The target was a JAB domain-containing protein from Arenimonas malthae, with this sequence: MPGVRALIGHLPRSLGRVLFEPRITAVVDTHRQVTATAPEAGGILLGFRRPPHLHVADLTEPLPTDERTRMWFHRNQNGHAQAALRHWERTNRTGDYLGEWHTHPEDWPNPSGKDLREWRMLLLEQRRPLVFLIVGIKGRWVGVGSGSAIAPIECVEVD

Its site comprised two helical stretches and the loops and strands beside them. The binder, a 90-residue minibinder with four helices, began as: MDEEEEILSLSRMFSGFSPEYRRKHGEEFREKFESMSDEELRKYIKELAEKIVELLKEDSSSDDSESSEELFKYMFQFYMAYSYLEERER

In silico complex, binder last:
């Protein structure tokens, strides 16, 4: 059943996996843009780097201060950065920024040119692999960025 | 976790400050950082990190806007100082 199952993907050229806890998929799926006027949603992905694995254990959701339209989502840096810091503190300073998620109004999403440009900026800042999740009306797109490369990964739902 | 690992870990929590935001809000700190040696700047970064941790340990009701604004000011100063030191050491 959607949203109650973990999501697992394999990292390219690696023995590593990306794990999304069931709560992550449950939450992001509630934001699917299923009505004509639903604005884009998004946030950051949080969790743990346990080499070679990435474990997405938490996320942020849209805040009242975020700028949202049907076609794009621009998160407010203050609120989401504070959420990341609180996650870091709660996890004994071991939790980490893992990437970002957002929604698209189409059924089967793919990243836009704008998405790719913004993600490359994040990769330059972080200097570590990042996970990207796009949630459409019917499907999801998952990708991993490392250095200057961003590649889709196939994920499966488990349990 | 030692101090250097903790500061590095903290620096990695910051993302999404656009170049435009940094330019608009960070210029006031540039002269301050320029007047500091690398050692002074490292000490300042450590002090900012300690303050951030102190503010985070306050189990806040999320409705204290003065505390939230204070945390953000230290977060942004830490981010700018750390970034400036990184550029200088290149």
């Amino acid at each position: 059943m959607p949203g109650v199952r973990a999501l697992i993907g394999h990292l390219p050229r690696s023995l590593g996996r990306v794990l999304f806890e069931p709560r992550i998929t449950a939450v992001v799926d509630t934001h699917r843009q299923v009505t004509a006027t639903a604005p884009e949603a998004g946030g950051i992905l949080l969790g743990f780097r346990r080499p070679p694995h990435l474990h997405v254990a938490d996320l942020t959701e849209p805040l009242p201060t975020d700028e949202r339209t049907r076609m794009w989502f621009h998160r407010n840096q203050n609120g989401h950065a504070q959420a990341a810091l609180r996650h870091w503190e709660r996890t004994n300073r071991t939790g980490d920024y893992l990437g970002e998620w957002h929604t698209h109004p189409e059924d089967w999403p793919n990243p836009s040119g704008k998405d790719l440009r913004e993600w490359r900026m994040l990769l330059l800042e972080q200097r570590r692999p990042l996970v990207f999740l796009i949630v459409g009306i019917k499907g999801r797109w998952v990708g991993v960025g490392s250095g200057s490369a961003i590649a889709p990964i196939e994920c499966v739902e488990v349990d | 976790m030692d101090e250097e690992e903790e500061i590095l870990s903290l620096s990695r929590m910051f993302s999404g400050f656009s170049p435009e935001y940094r330019r608009k809000h960070g210029e006031e700190f540039r002269e301050k950082f320029e007047s500091m040696s690398d050692e002074e700047l490292r000490k300042y970064i450590k002090e900012l990190a300690e303050k951030i941790v102190e503010l985070l340990k306050e189990d806040s009701s999320s409705d204290d806007s003065e505390s939230s604004e204070e945390l953000f000011k230290y977060m942004f100063q830490f981010y700018m100082a750390y970034s400036y030191l990184e550029e200088r050491e290149r």

One target helix presented A81, L85 and W88 for hydrophobic packing, while the other led from E125 into a loop bearing R127 and R128. Each variant was compared with the template, the best design up to that point. All structures and binding effects described here were computed, not measured.

Introducing G16L into the binder greatly lowered its predicted affinity for the target. In the loop after helix 1, leucine kept glycine's backbone hydrogen bond to target Q77 and added packing against target Y97, but binder M13 and S15 lost contact with target D96 and Y97, respectively. The loop may have needed glycine's small size or conformational freedom.

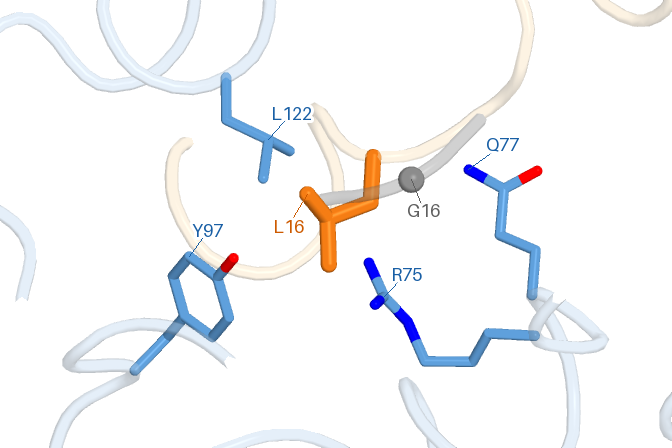
G16L is shown with target R75, Q77, Y97 and L122, with the old residue gray, the new one orange and the target's residues blue. In every panel, a dashed line is a polar contact in that particular model; the text follows the consensus of the predictions, so the two can differ.

The R12Q variant was predicted to be a weaker binder than the template. Glutamine in helix 1 still lay against target R128 and removed a close pairing of positive charges, but it lost arginine's backbone hydrogen bond to target Q126. Binder S9, M13 and S15 also lost packing, which apparently outweighed new contacts in the following loop.

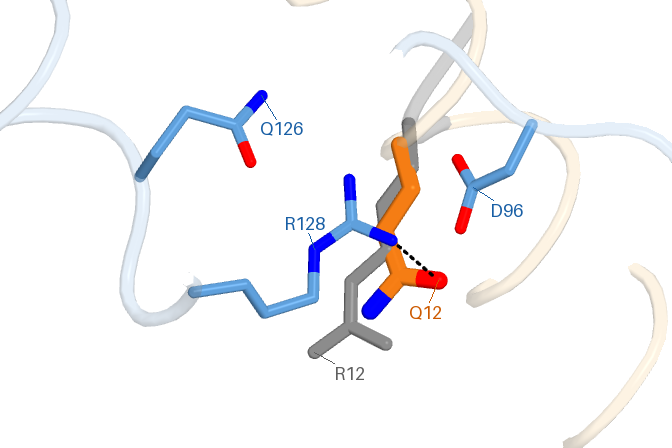
R12Q is shown with target D96, Q126 and R128.

The predicted effect of Y21F was stronger binding. Tyrosine in helix 2 had no persistent target contact, and phenylalanine only grazed target Q77, while binder F17 gained packing against target A81. Removing the hydroxyl may have helped the neighbouring loop settle onto the target. This variant became the template.

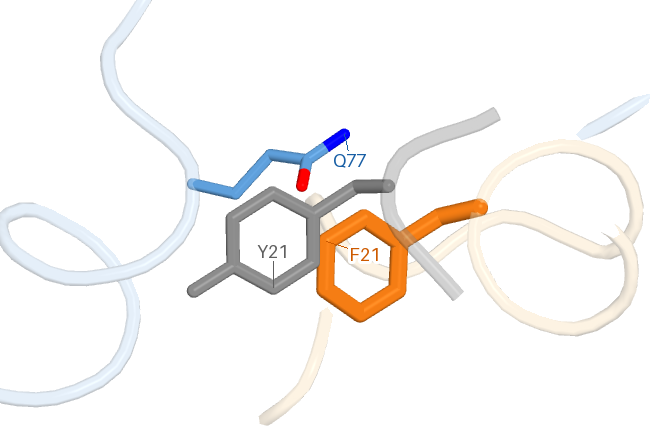
Y21F is shown beside target Q77.

Introducing M13I greatly raised the predicted affinity. Methionine in helix 1 had touched target A84, L85, W88 and D96, and isoleucine kept all but L85. Hydrogen bonds involving backbone atoms appeared from binder S9, S15 and G16 to target R93, Q126 and R75, respectively, although binder R12 lost its bond to Q126 and both serines lost some packing. The shorter, branched side chain probably seated the helix better. M13I joined Y21F in the template.

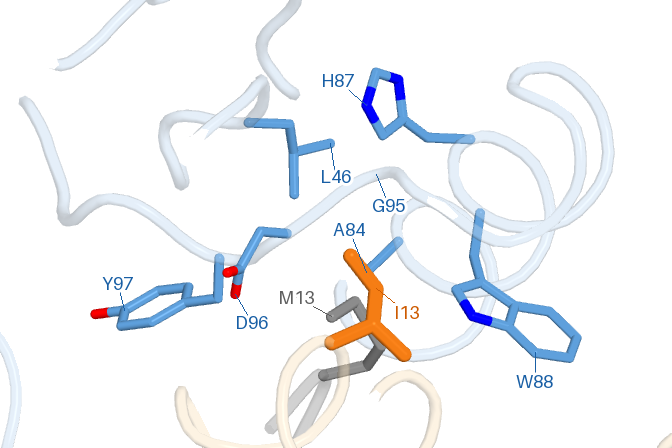
M13I is shown among target residues including A84, W88, D96 and Y97.

The G16L variant of this new template was predicted to be a far weaker binder. Leucine exchanged the backbone hydrogen bond to target R75 for packing against target A81 and Y97. The binder shifted, and its S9 lost the hydrogen bonds to target W88 and R93. In both backgrounds, bulk in this loop seemed to disturb helix 1.

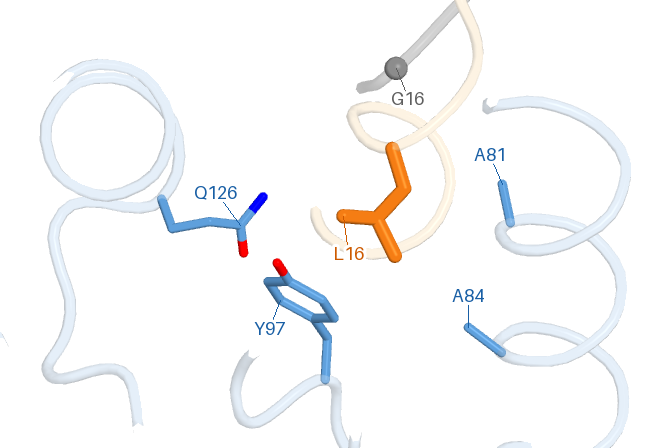
G16L is shown with target A81, A84, Y97 and Q126, with the old binder superimposed on the new pose.

The expected effect of S83F was much weaker binding. Serine in helix 4 had made no lasting contact, and the aromatic ring scarcely reached target E125. Binder F72 lost its packing against target Q77, but other packing was gained, so the contacts did not explain the size of the decline.

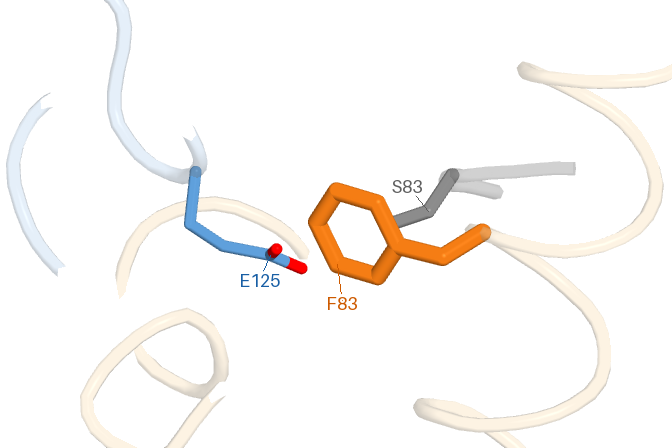
S83F is shown beside target E125.

Introducing R90D lowered the computed affinity. The binder's terminal arginine had rested against target R127 despite their like charges, whereas aspartate formed no stable contact. Reversing the charge thus produced no salt bridge and presumably sacrificed useful packing by the long side chain.

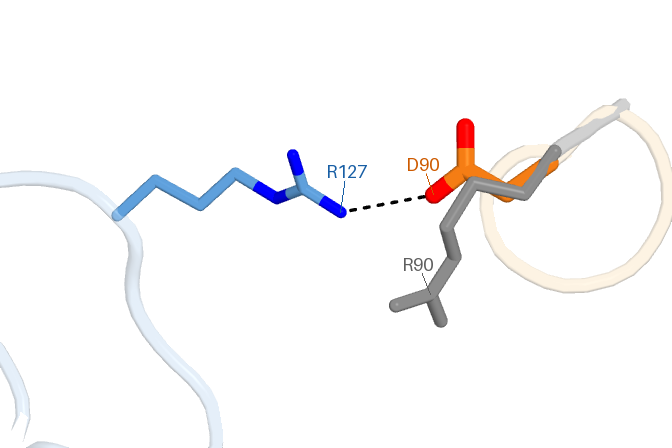
R90D is shown with target R127.

The E87D variant was about equal to the template in predicted binding. Neither acid at this helix 4 position engaged the target consistently, which probably explained why shortening the side chain mattered little. The substitution was not retained.

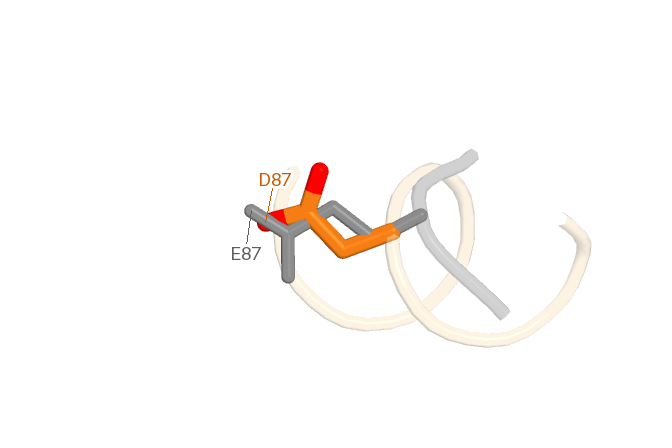
E87D is shown with no target residue near enough to draw.

The computed effect of S9N was much weaker binding. Serine in helix 1 had formed hydrogen bonds to target W88 and the backbone of target R93. The variant could not be placed reliably on the target, so its contacts remained uncertain. The larger amide may not have fitted where the hydroxyl had.

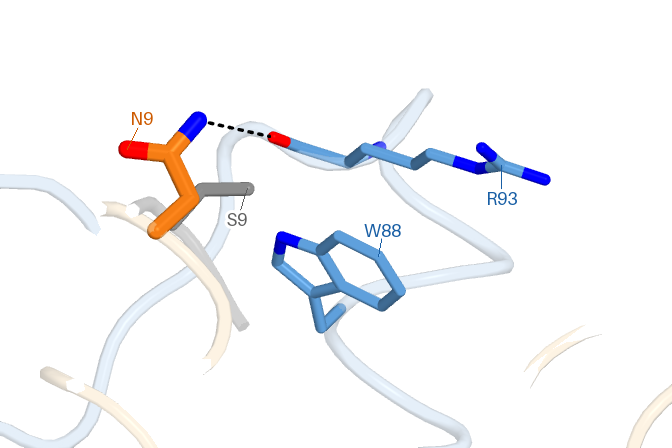
S9N is shown with target W88 and R93.

Introducing L8E left the predicted affinity about the same. Neither residue at this helix 1 position held a contact with the target. Binder R12 gained a salt bridge to target D96 without evident benefit, and the template kept its leucine.

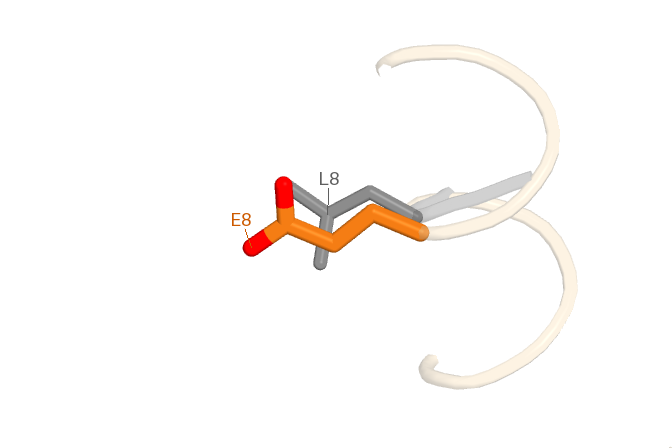
L8E is shown with no target residue within drawing range.

The R12S variant was modelled as a far weaker binder than the template. Serine replaced packing against target R128 with hydrogen bonds to target D96 and R128 and a backbone bond to target Q126. Polar contacts also appeared along helix 4, but binder S15 lost its backbone bond to Q126, and binder S18 and F21 lost contacts with target Q77. The new bonds apparently could not offset these losses.

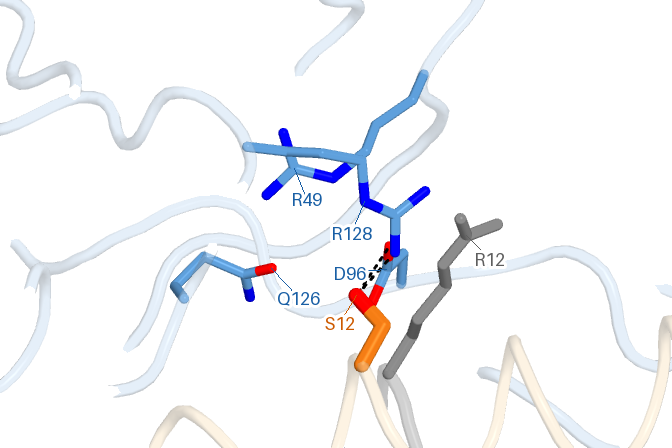
R12S is shown with target R49, D96, Q126 and R128.

The expected effect of L10I was much weaker binding. Isoleucine preserved leucine's packing against target W88 and also reached target L85. However, binder S9 traded its hydrogen bonds to target W88 and R93 for simple packing against W88, and binder I13 left target D96. Branching closer to the backbone may have nudged helix 1 out of its hydrogen-bonding geometry.

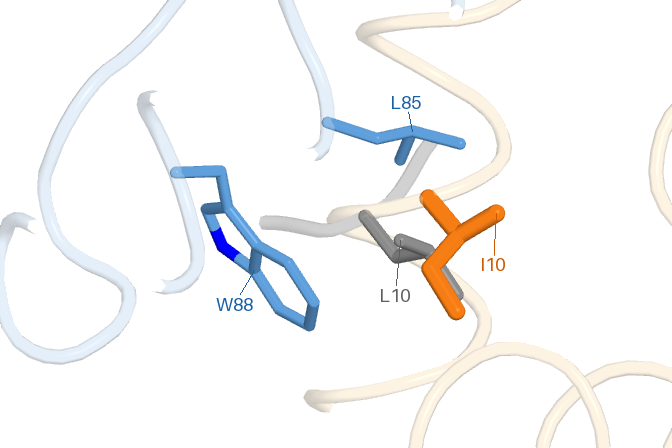
L10I is shown with target L85 and W88.

Introducing R22G sharply lowered the predicted affinity. Arginine in helix 2 had both packed against target E125 and formed a salt bridge with it, and glycine did neither. A new hydrogen bond from binder Y79 to E125 seemed a poor replacement, and glycine may also have loosened the helix.

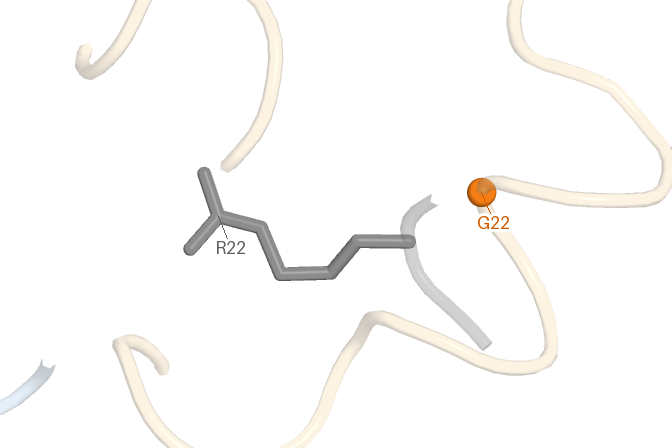
R22G is shown with the old binder superimposed on the new pose and no target residue near enough to draw.

The R12G variant was predicted to bind far more weakly than the template. Glycine lost arginine's packing against target R128 and only brushed that residue and target D96, Y97 and Q126. Together with glutamine and serine, it suggested that arginine's reach and shape were worth more than relief from charge repulsion.

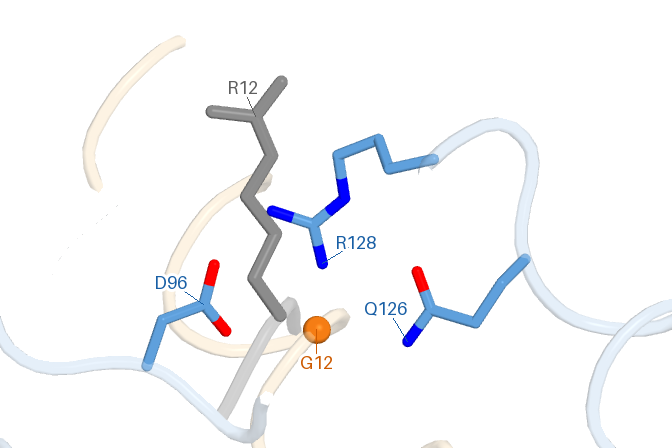
R12G is shown with target D96, Q126 and R128.

The predicted effect of R22K was much weaker binding. Lysine kept the salt bridge to target E125 but lost the accompanying packing. Binder S18 and F21 also lost contacts with target Q77, while binder F17 picked up target R75 and H80. Positive charge alone therefore seemed insufficient without arginine's broad, flat guanidinium group.

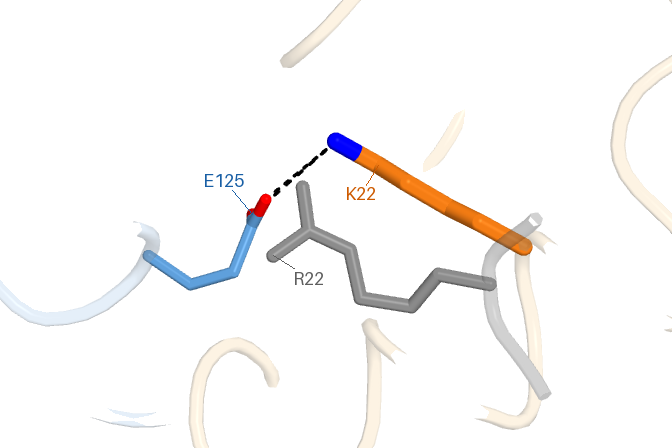
R22K is shown beside target E125.

Introducing P19A greatly lowered the computed affinity. Proline, early in helix 2, had nestled against target M121 and L122, whereas alanine made only marginal contact with target E125. Despite gains elsewhere, binder G16 and S18 lost their backbone hydrogen bonds to target R75 and Q77. The ring probably both covered a hydrophobic patch and constrained the preceding loop.

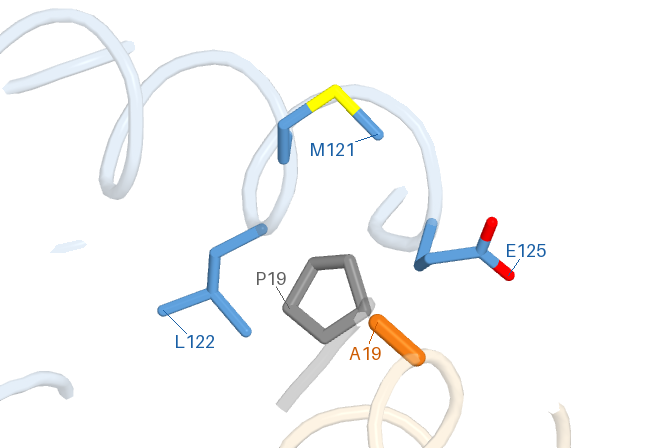
P19A is shown with target M121, L122 and E125.

The F17L variant was predicted to be a far weaker binder than the template. In the loop after helix 1, leucine kept the contact with target A81 but exchanged target Q77 for I44. Farther away, binder M1 lost packing against target R93, as did binder I52 and L71 against target L85. The aromatic ring may have helped orient the whole binder.

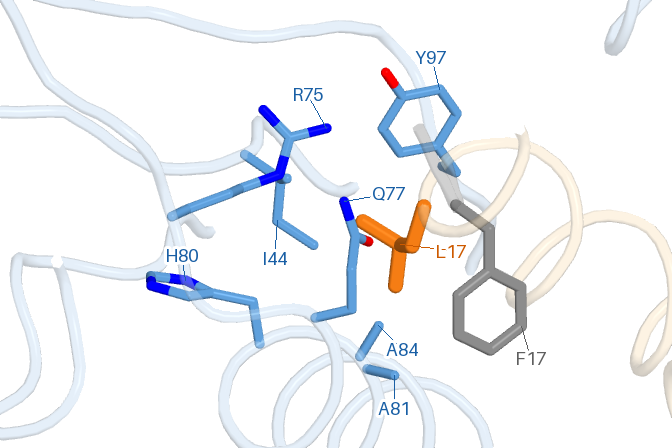
F17L is shown among target residues including I44, Q77, H80 and A81.

The best design was Y21F+M13I, with a confidently modelled interface and far stronger predicted binding than the starting design. Its sequence was: MDEEEEILSLSRIFSGFSPEFRRKHGEEFREKFESMSDEELRKYIKELAEKIVELLKEDSSSDDSESSEELFKYMFQFYMAYSYLEERER

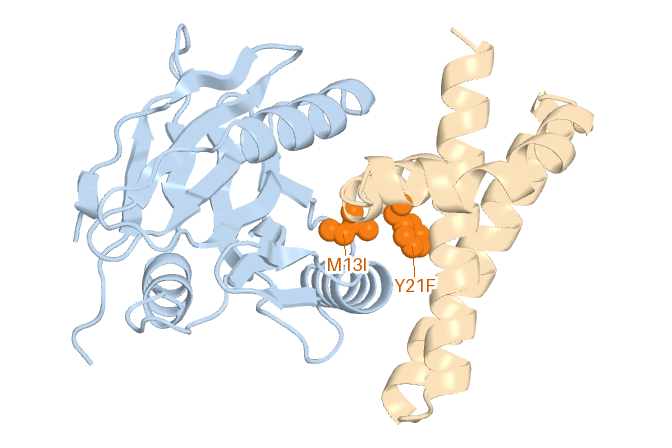
The final complex is shown with the target pale blue, the binder pale orange and the side chains of Y21F+M13I as orange spheres.

The predictions favored a binder whose first helix fitted closely around target W88, with a small hydroxyl at position 9, leucine at 10 and isoleucine at 13. Hydrophobic binder residues F14, I52, L56, L71 and M75 covered target L85, although none was varied. The following loop and helix 2 did best with glycine at 16, phenylalanines at 17 and 21 near target Q77, and proline at 19 against target M121 and L122. Arginine was preferred at binder position 22, opposite target E125, and also at 12 and 90, despite the target arginines nearby.

The predictions disfavored added bulk at binder positions 9, 16 and 83, shorter replacements for those arginines, and even conservative substitutions at 10, 17 and 22. Positions 8 and 87, which lacked target contacts, tolerated the acidic residues tried. New contacts tended to be poor trades when they cost the hydrogen bonds that held helix 1 and its adjoining loop on the target.